# Designing a minibinder for a winged helix-turn-helix regulator

Our target is a winged helix-turn-helix transcriptional regulator from Methanobrevibacter sp.

Target sequence: MNVNTQLNNFPIDNVVQLIRKKWVVQIINDLFFGKTRFHEFKENRPKLSNRVLSSCLKDMEENGLINRIVDRYDKKNVRYYLTEKGQALNKIIYEMAIFSVDNENYTDQTKTELKSVFREKLL

Starting minibinder: DDEIEKLIKQLKKAARKAPKDSPEYKFLARMIKALKEVQRNPGTSSEERQQVIGEARALYLITSSMYPPPGDDDDDDDDDDEDERRRR

This is the structural model for those sequences.
Amino acid sequence: MNVNTQLNNFPIDNVVQLIRKKWVVQIINDLFFGKTRFHEFKENRPKLSNRVLSSCLKDMEENGLINRIVDRYDKKNVRYYLTEKGQALNKIIYEMAIFSVDNENYTDQTKTELKSVFREKLL
Amino acid sequence: DDEIEKLIKQLKKAARKAPKDSPEYKFLARMIKALKEVQRNPGTSSEERQQVIGEARALYLITSSMYPPPGDDDDDDDDDDEDERRRR
């Protein structure tokens, strides 16, 4: 085994490859916060096209992060859910949120309240 | 102004859905009050106004994910385009 094999297999590289595609972190966060439908992922994201979102969701499914579920009785009712593997990213998303809050110019009370929401939802 | 009024309406919708003992409910209630104070007080500085608006926007984005609009406000929830290629 050579040094390049060890470097390429370093554990953090595996998670970087899962989340580095544009929008993946944002969509994973949306899923933790209860969004499950295609149009919900586009809310407040005018730069996120249907084609890009479709590609992102397909890649996430292929990487085992989400399942695409079609309603047995209503084929129009398509929903996306985190898998066990996708759910295991919860603490990573939490720490990204905490970093963001601490680097914003919020009042201390707002920082505390935001962290309480993230802790409850993600931990 | 129009953005403050819009934020108040948006946060109130989330507050109706949020459990009363949740951290997001307490945050929603405080922020709605803060927005109303800015709206009523012409002496509020531009910096303070922008601070309150920015914090309210952050709260809106978080709570809109947790408490999507009720179905009675959404008359087009038909999801027959599970494949985007079929849209005209």

Every structure here is a computed model of the complex, and every binding outcome is a prediction rather than a measurement.

## The binder's third helix

We begin with two mutations in the binder's third helix, Gly54Asn and Ile62Leu, and the result is a better predicted binder. Ile62 lies against the target's Phe33 and Phe118. Leucine keeps those partners and also reaches Val117, perhaps because branching farther from the backbone suits this hydrophobic patch. Asn54, like the glycine before it, holds no lasting contact at this stage, although the binder settles a little differently and its Glu55 now rests against the target's Thr107. We cannot divide the credit, and both mutations enter the working design.

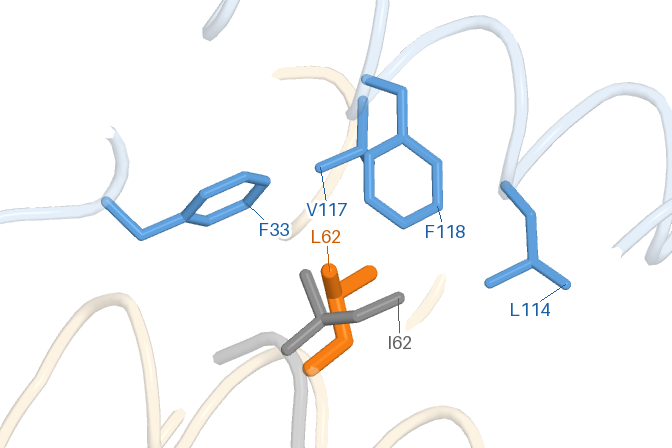
Ile62Leu, with the old side chain in gray, the new one in orange, and target residues Phe33, Leu114, Val117 and Phe118 in blue. Dashes in these pictures mark polar contacts in a single prediction; the text goes by what most predictions agree on, which may be fewer bonds.

Next comes Glu55Asp, in the same helix, which is expected to enhance affinity. Glutamate hydrogen-bonds to the target's Thr107, including its backbone, and to Thr110. Aspartate keeps these bonds with a side chain one carbon shorter, giving up contact with Tyr106. As the binder adjusts, its Gln51 gains hydrogen bonds to the target's Asn105 and the backbone of Tyr106, while its Pro23 leaves the target. The shorter acid plausibly draws this end of the helix into a closer fit with the target's loop. We carry Asp55 forward.

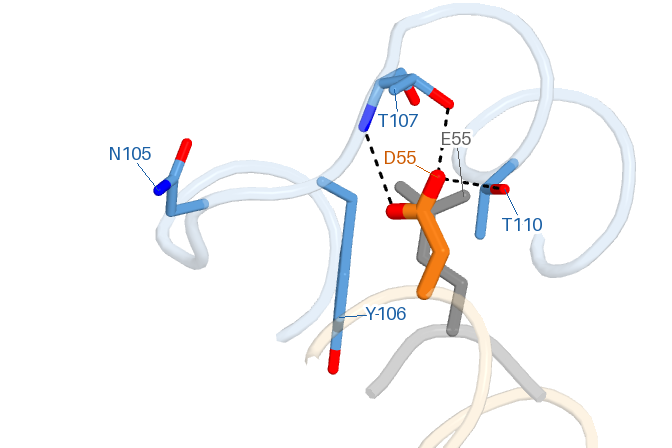
Glu55Asp beside the target's Asn105, Tyr106, Thr107 and Thr110.

Back at position 62, Leu62Tyr gives a far poorer predicted binder. In the working design, leucine nestles among the target's Phe33, Leu114, Val117 and Phe118. With tyrosine, the modeling finds no reliable arrangement of the complex, so we have no new contacts to read. A reasonable guess is that a large ring with a polar hydroxyl cannot fit a hydrophobic site that accepts isoleucine and leucine. Leucine stays.

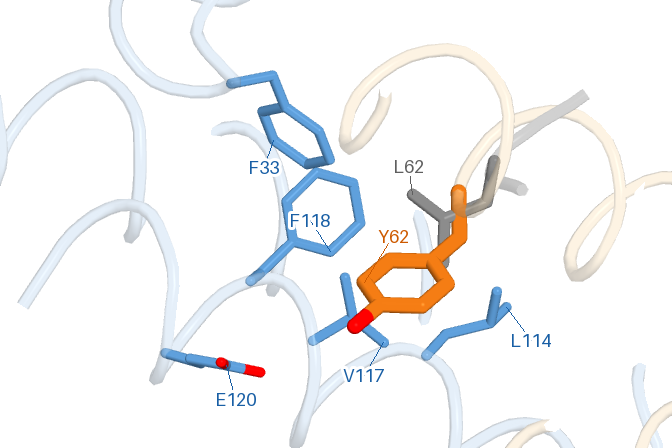
Leu62Tyr, with the variant superimposed on the earlier design's pose, near target residues Phe33, Leu114, Val117 and Phe118.

Now we pair Asn54Phe with Arg87Gln, near the binder's C terminus, and the combination is expected to reduce affinity. By this point Asn54 hydrogen-bonds to the backbone of the target's Asn105 and touches Tyr106. Phenylalanine lies against both but cannot make that bond, and nearby Gln51 loses its hydrogen bonds to the side chain of Asn105 and the backbone of Tyr106. Arg87 only grazes the target's Arg68 and Lys75, and glutamine stays clear. The weakened polar network is the likelier cause, though this step cannot prove it. We keep neither mutation.

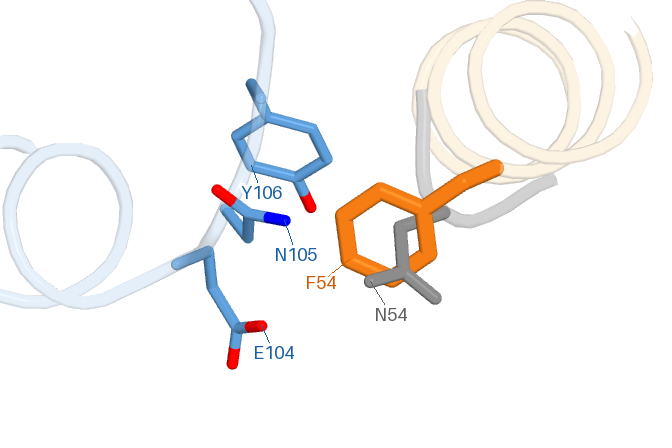
Asn54Phe next to the target's Glu104, Asn105 and Tyr106.

## The tail and the flanks of the interface

Arg85Thr, in the short helix ending the binder's tail, leaves predicted affinity about the same. The arginine merely brushes the target's Ser54, and threonine finds no regular partner. So faint a contact presumably contributes little, and the working design is unchanged.

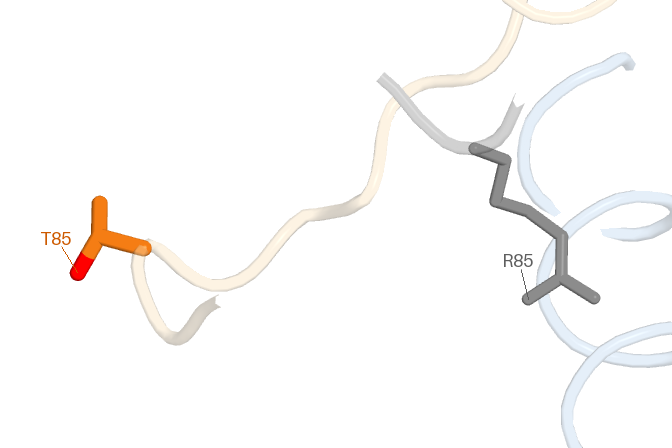
Arg85Thr, with the old binder overlaid on the new pose and no target residue near enough to show.

With Arg30Gln in the second helix and Ser65Thr in the third, we get a poorer predicted binder. The binder's Arg30 forms a salt bridge with the target's Glu113, hydrogen-bonds to Thr110 and rests against Gln109. Glutamine, shorter and neutral, retains only a glancing touch on Gln109. At position 65, serine skims the target's Phe33 and Lys35, while threonine sits more firmly on Phe33. Elsewhere, the binder's Tyr60 gains a hydrogen bond to Asn44, but Leu59 and Leu62 lose hold of Thr110 and Phe118, respectively. I suspect the missing salt bridge, although the two mutations are not separated. Both are set aside.

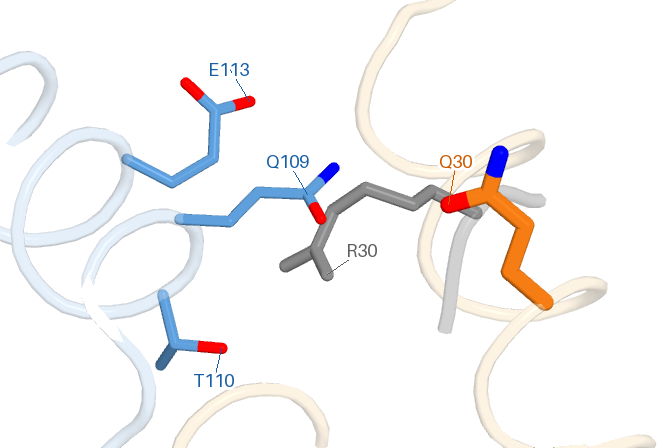
Arg30Gln facing the target's Gln109, Thr110 and Glu113.

Returning to the tail, Arg87Met is expected to bind about as well as the working design. Arginine's fleeting approach to the target's Arg68 and Lys75 disappears, and methionine adds nothing in its place. Since this arginine seems dispensable, position 54 becomes a stronger suspect in the earlier paired step. We leave Arg87 as it is.

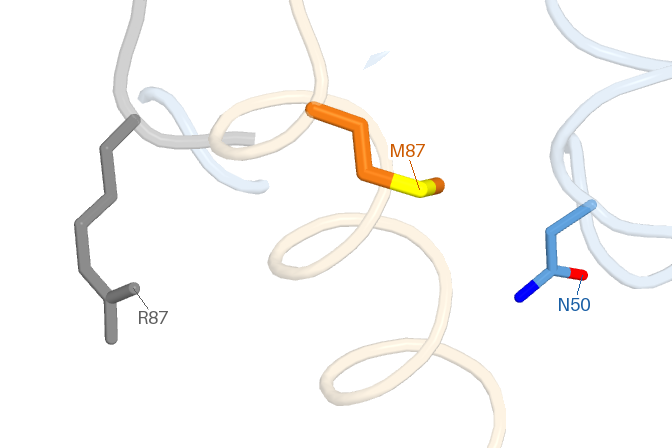
Arg87Met and the target's Asn50, with the old binder superimposed on the new pose.

## Around the target's Phe33 and Val117

Our next step combines Met66Glu, at the end of the third helix, with Asp81Leu in the tail loop, and it is expected to reduce affinity sharply. Met66 lies across the target's Phe33, Val117 and Lys121. You might imagine a glutamate pairing with that lysine, but it holds on to nothing, and the binder adopts a different placement altogether. Position 81 stays off the target with either side chain. The probable cost is putting a charge on a largely hydrophobic surface, though an effect of Leu81 cannot be excluded. We drop both.

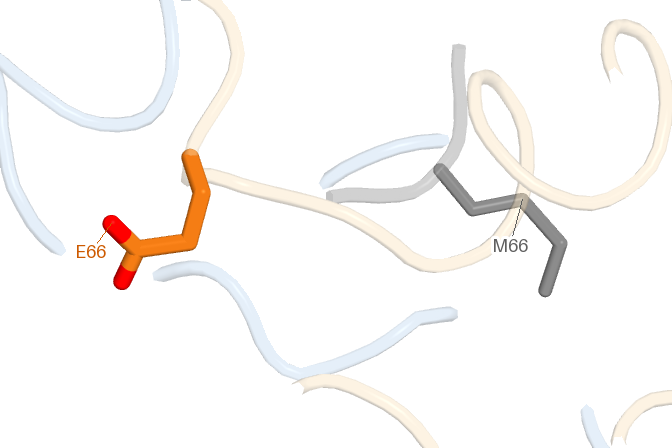
Met66Glu, with the old binder overlaid on the new pose and no target residue within drawing range.

Met66Phe, on its own, is a much poorer predicted binder. Phenylalanine meets the same target residues as methionine, Phe33, Val117 and Lys121, so the contacts do not explain the loss. The binder does move somewhat, and perhaps a rigid ring cannot follow this surface as a slender, flexible chain can. Methionine remains.

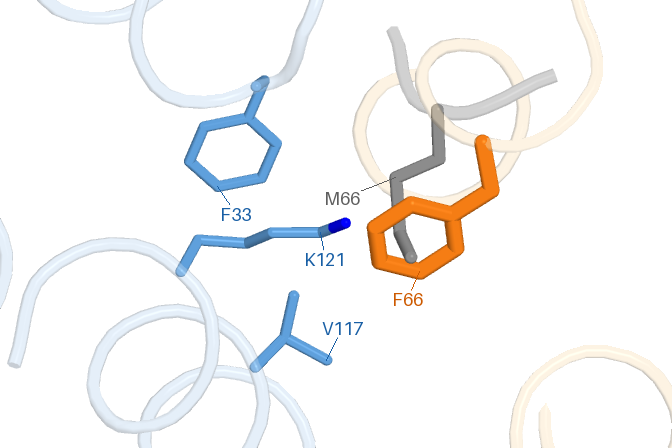
Met66Phe against the target's Phe33, Val117 and Lys121.

Phe27Tyr in the second helix, together with Arg86Met in the tail, makes no appreciable difference to predicted binding. Phe27 rests against the target's Glu113. Tyrosine preserves this, reaches Val117 and hydrogen-bonds to Ser116, while the tail gives up a marginal contact between Arg86 and the target's Arg68. An added hydrogen bond need not pay, since both partners must first give up bonds to water. Either ring appears acceptable here, and we stay with the working design.

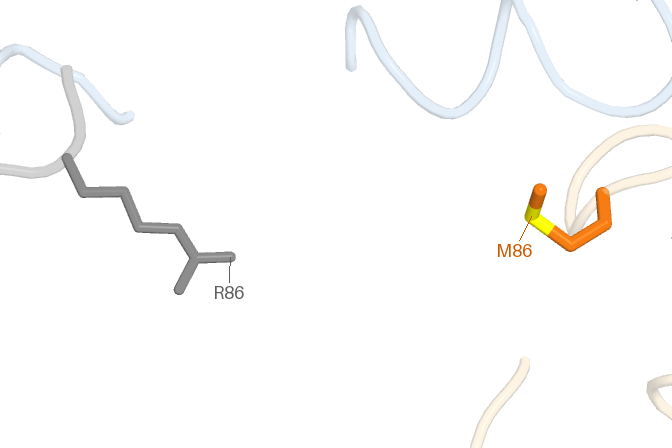
Arg86Met, with the old binder superimposed on the new pose and no target residue close enough to appear.

Then we try Ser65Trp, near the end of the third helix, and obtain a better predicted binder. Where serine hardly reaches the target's Phe33 and Lys35, tryptophan spreads across both and Asp30, and its backbone hydrogen-bonds to Lys35. The broad ring probably covers surface that serine leaves exposed. The binder also resettles: its Glu24 moves away from the like-charged Glu120 and onto Val117, and Arg30 lies more closely along Glu113, while Ala58 and Leu61 release the target's Leu114 and Asn44. Trp65 joins the working design.

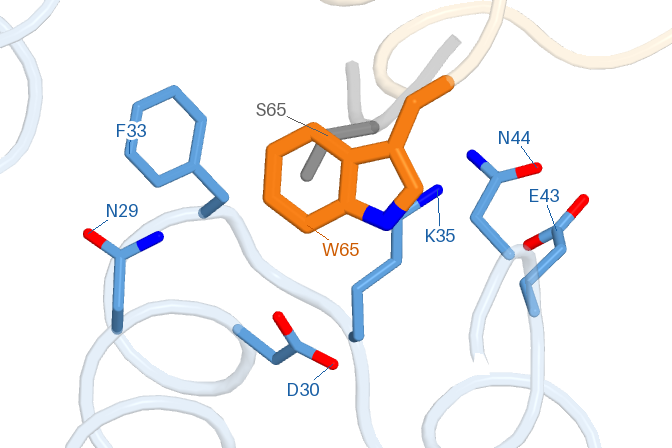
Ser65Trp with the surrounding target residues, including Asp30, Phe33 and Lys35.

Trp65Met with the tail mutation Glu84Ile is expected to reduce affinity. Methionine still touches the target's Asp30, Phe33 and Lys35, but the backbone hydrogen bond is gone. The binder's Glu24 drifts back toward Glu120, and both it and Phe27 lose contact with Val117. Neither residue at position 84 engages the target, which points toward position 65 without isolating it. A narrow chain may brace the binder less well than a broad ring. Neither mutation is retained.

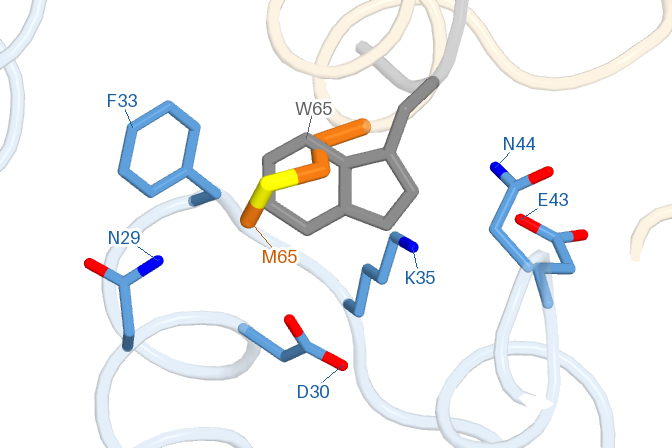
Trp65Met near the target's Asp30, Phe33 and Lys35.

Phe27Ser yields a far poorer predicted binder. The phenylalanine now covers the target's Glu113 and Val117. Serine hydrogen-bonds to Glu113 but cannot reach the valine, and the binder's Glu24 again approaches the negative charge of Glu120. Taken with the tolerated tyrosine, this suggests that the ring's bulk is what counts, and that a small polar contact cannot replace it. We keep Phe27.

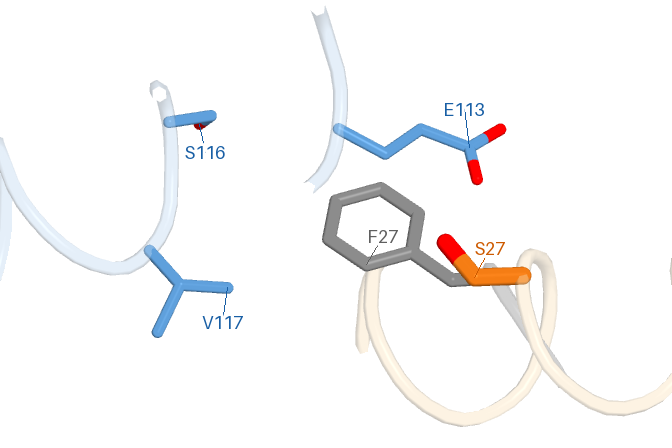
Phe27Ser alongside the target's Glu113, Ser116 and Val117.

Met66Val is expected to reduce affinity by a wide margin. Methionine spans the target's Phe33 and Val117, whereas valine reaches only Phe33. The binder's Ala58 and Leu62 pick up hydrophobic contacts, evidently without making up the difference. Valine is short and, being branched next to the backbone, less suited to a helix. Together with glutamate and phenylalanine, it suggests that this site needs length, flexibility and nonpolar character all at once. Met66 stays.

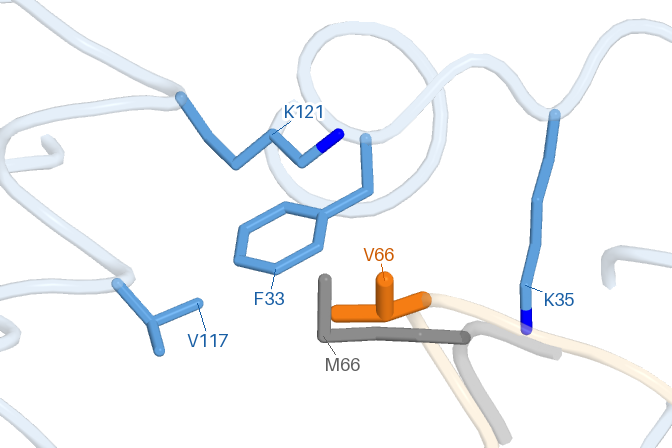
Met66Val among the target's Phe33, Lys35, Val117 and Lys121.

## Position 65 and the acidic loop

Here Trp65Met comes with Asp76Phe, in the binder's acidic loop, and the pair makes a poorer predicted binder. This time methionine touches only the target's Phe33, losing tryptophan's contacts with Asp30 and Lys35 and the backbone hydrogen bond. Position 76 trades a salt bridge with the target's Arg37 for contact with Phe38. Either change could contribute, but the binder's Glu24 and Phe27 slip off Val117 just as in the other Met65 variant, which implicates the missing tryptophan. The working design stands.

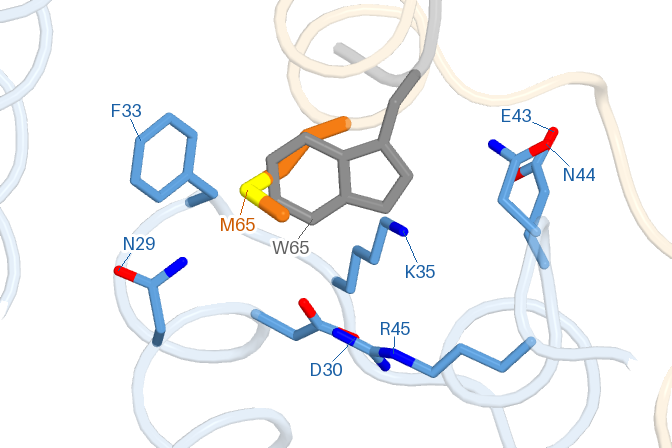
Trp65Met, with target residues including Asp30, Phe33, Lys35 and Asn44.

In the same loop, Asp74Asn leaves expected affinity essentially unchanged. Aspartate forms salt bridges with the target's Arg37 and Arg79, and the neutral asparagine keeps no dependable contact. Why so little effect? These charge pairs are probably exposed and mobile, in a loop with many other aspartates. We do not adopt the mutation.

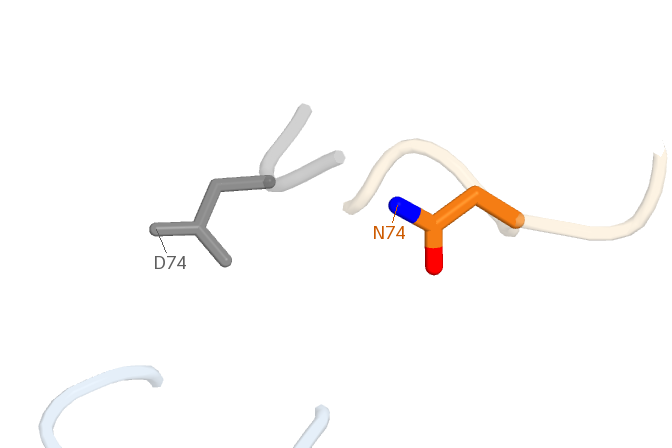
Asp74Asn, with the old binder overlaid on the new pose and no target residue near enough to draw.

## The assembled interface

The best design carries Gly54Asn, Glu55Asp, Ile62Leu and Ser65Trp. It is a far better predicted binder than the starting sequence, and its interface is modeled with confidence.

Final minibinder: DDEIEKLIKQLKKAARKAPKDSPEYKFLARMIKALKEVQRNPGTSSEERQQVINDARALYLLTSWMYPPPGDDDDDDDDDDEDERRRR

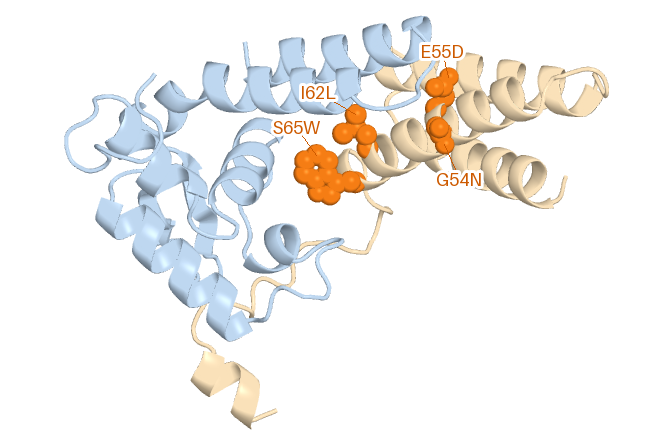
The complete final complex, with the target in pale blue, the binder in pale orange and side chains that differ from the start as orange spheres.

So what does this target want? The predictions favor a binder whose second and third helices cover the hydrophobic surface around the target's Phe33 and Val117, with each side chain sized to its site. That means an aromatic ring at binder position 27, leucine at 62, a broad tryptophan at 65 and a flexible methionine at 66.

Beside that surface, they favor polar partners for the target's stretch from Asn105 to Glu113: Gln51 and Asn54 toward Asn105 and Tyr106, a short aspartate at 55 toward Thr107 and Thr110, and Arg30 opposite Glu113. The evidence for Asn54 and Arg30 comes from paired mutations, and that for Gln51 from contacts alone.

The predictions argue against serine at 27, tyrosine at 62, and a short, aromatic or probably acidic residue at 66. Keeping Glu24 away from the target's Glu120 may also help. The acidic tail meets several of the target's basic residues, but the single mutations tried at positions 74, 85 and 87 barely move predicted binding, so the models favor attending first to the fit of the two helices.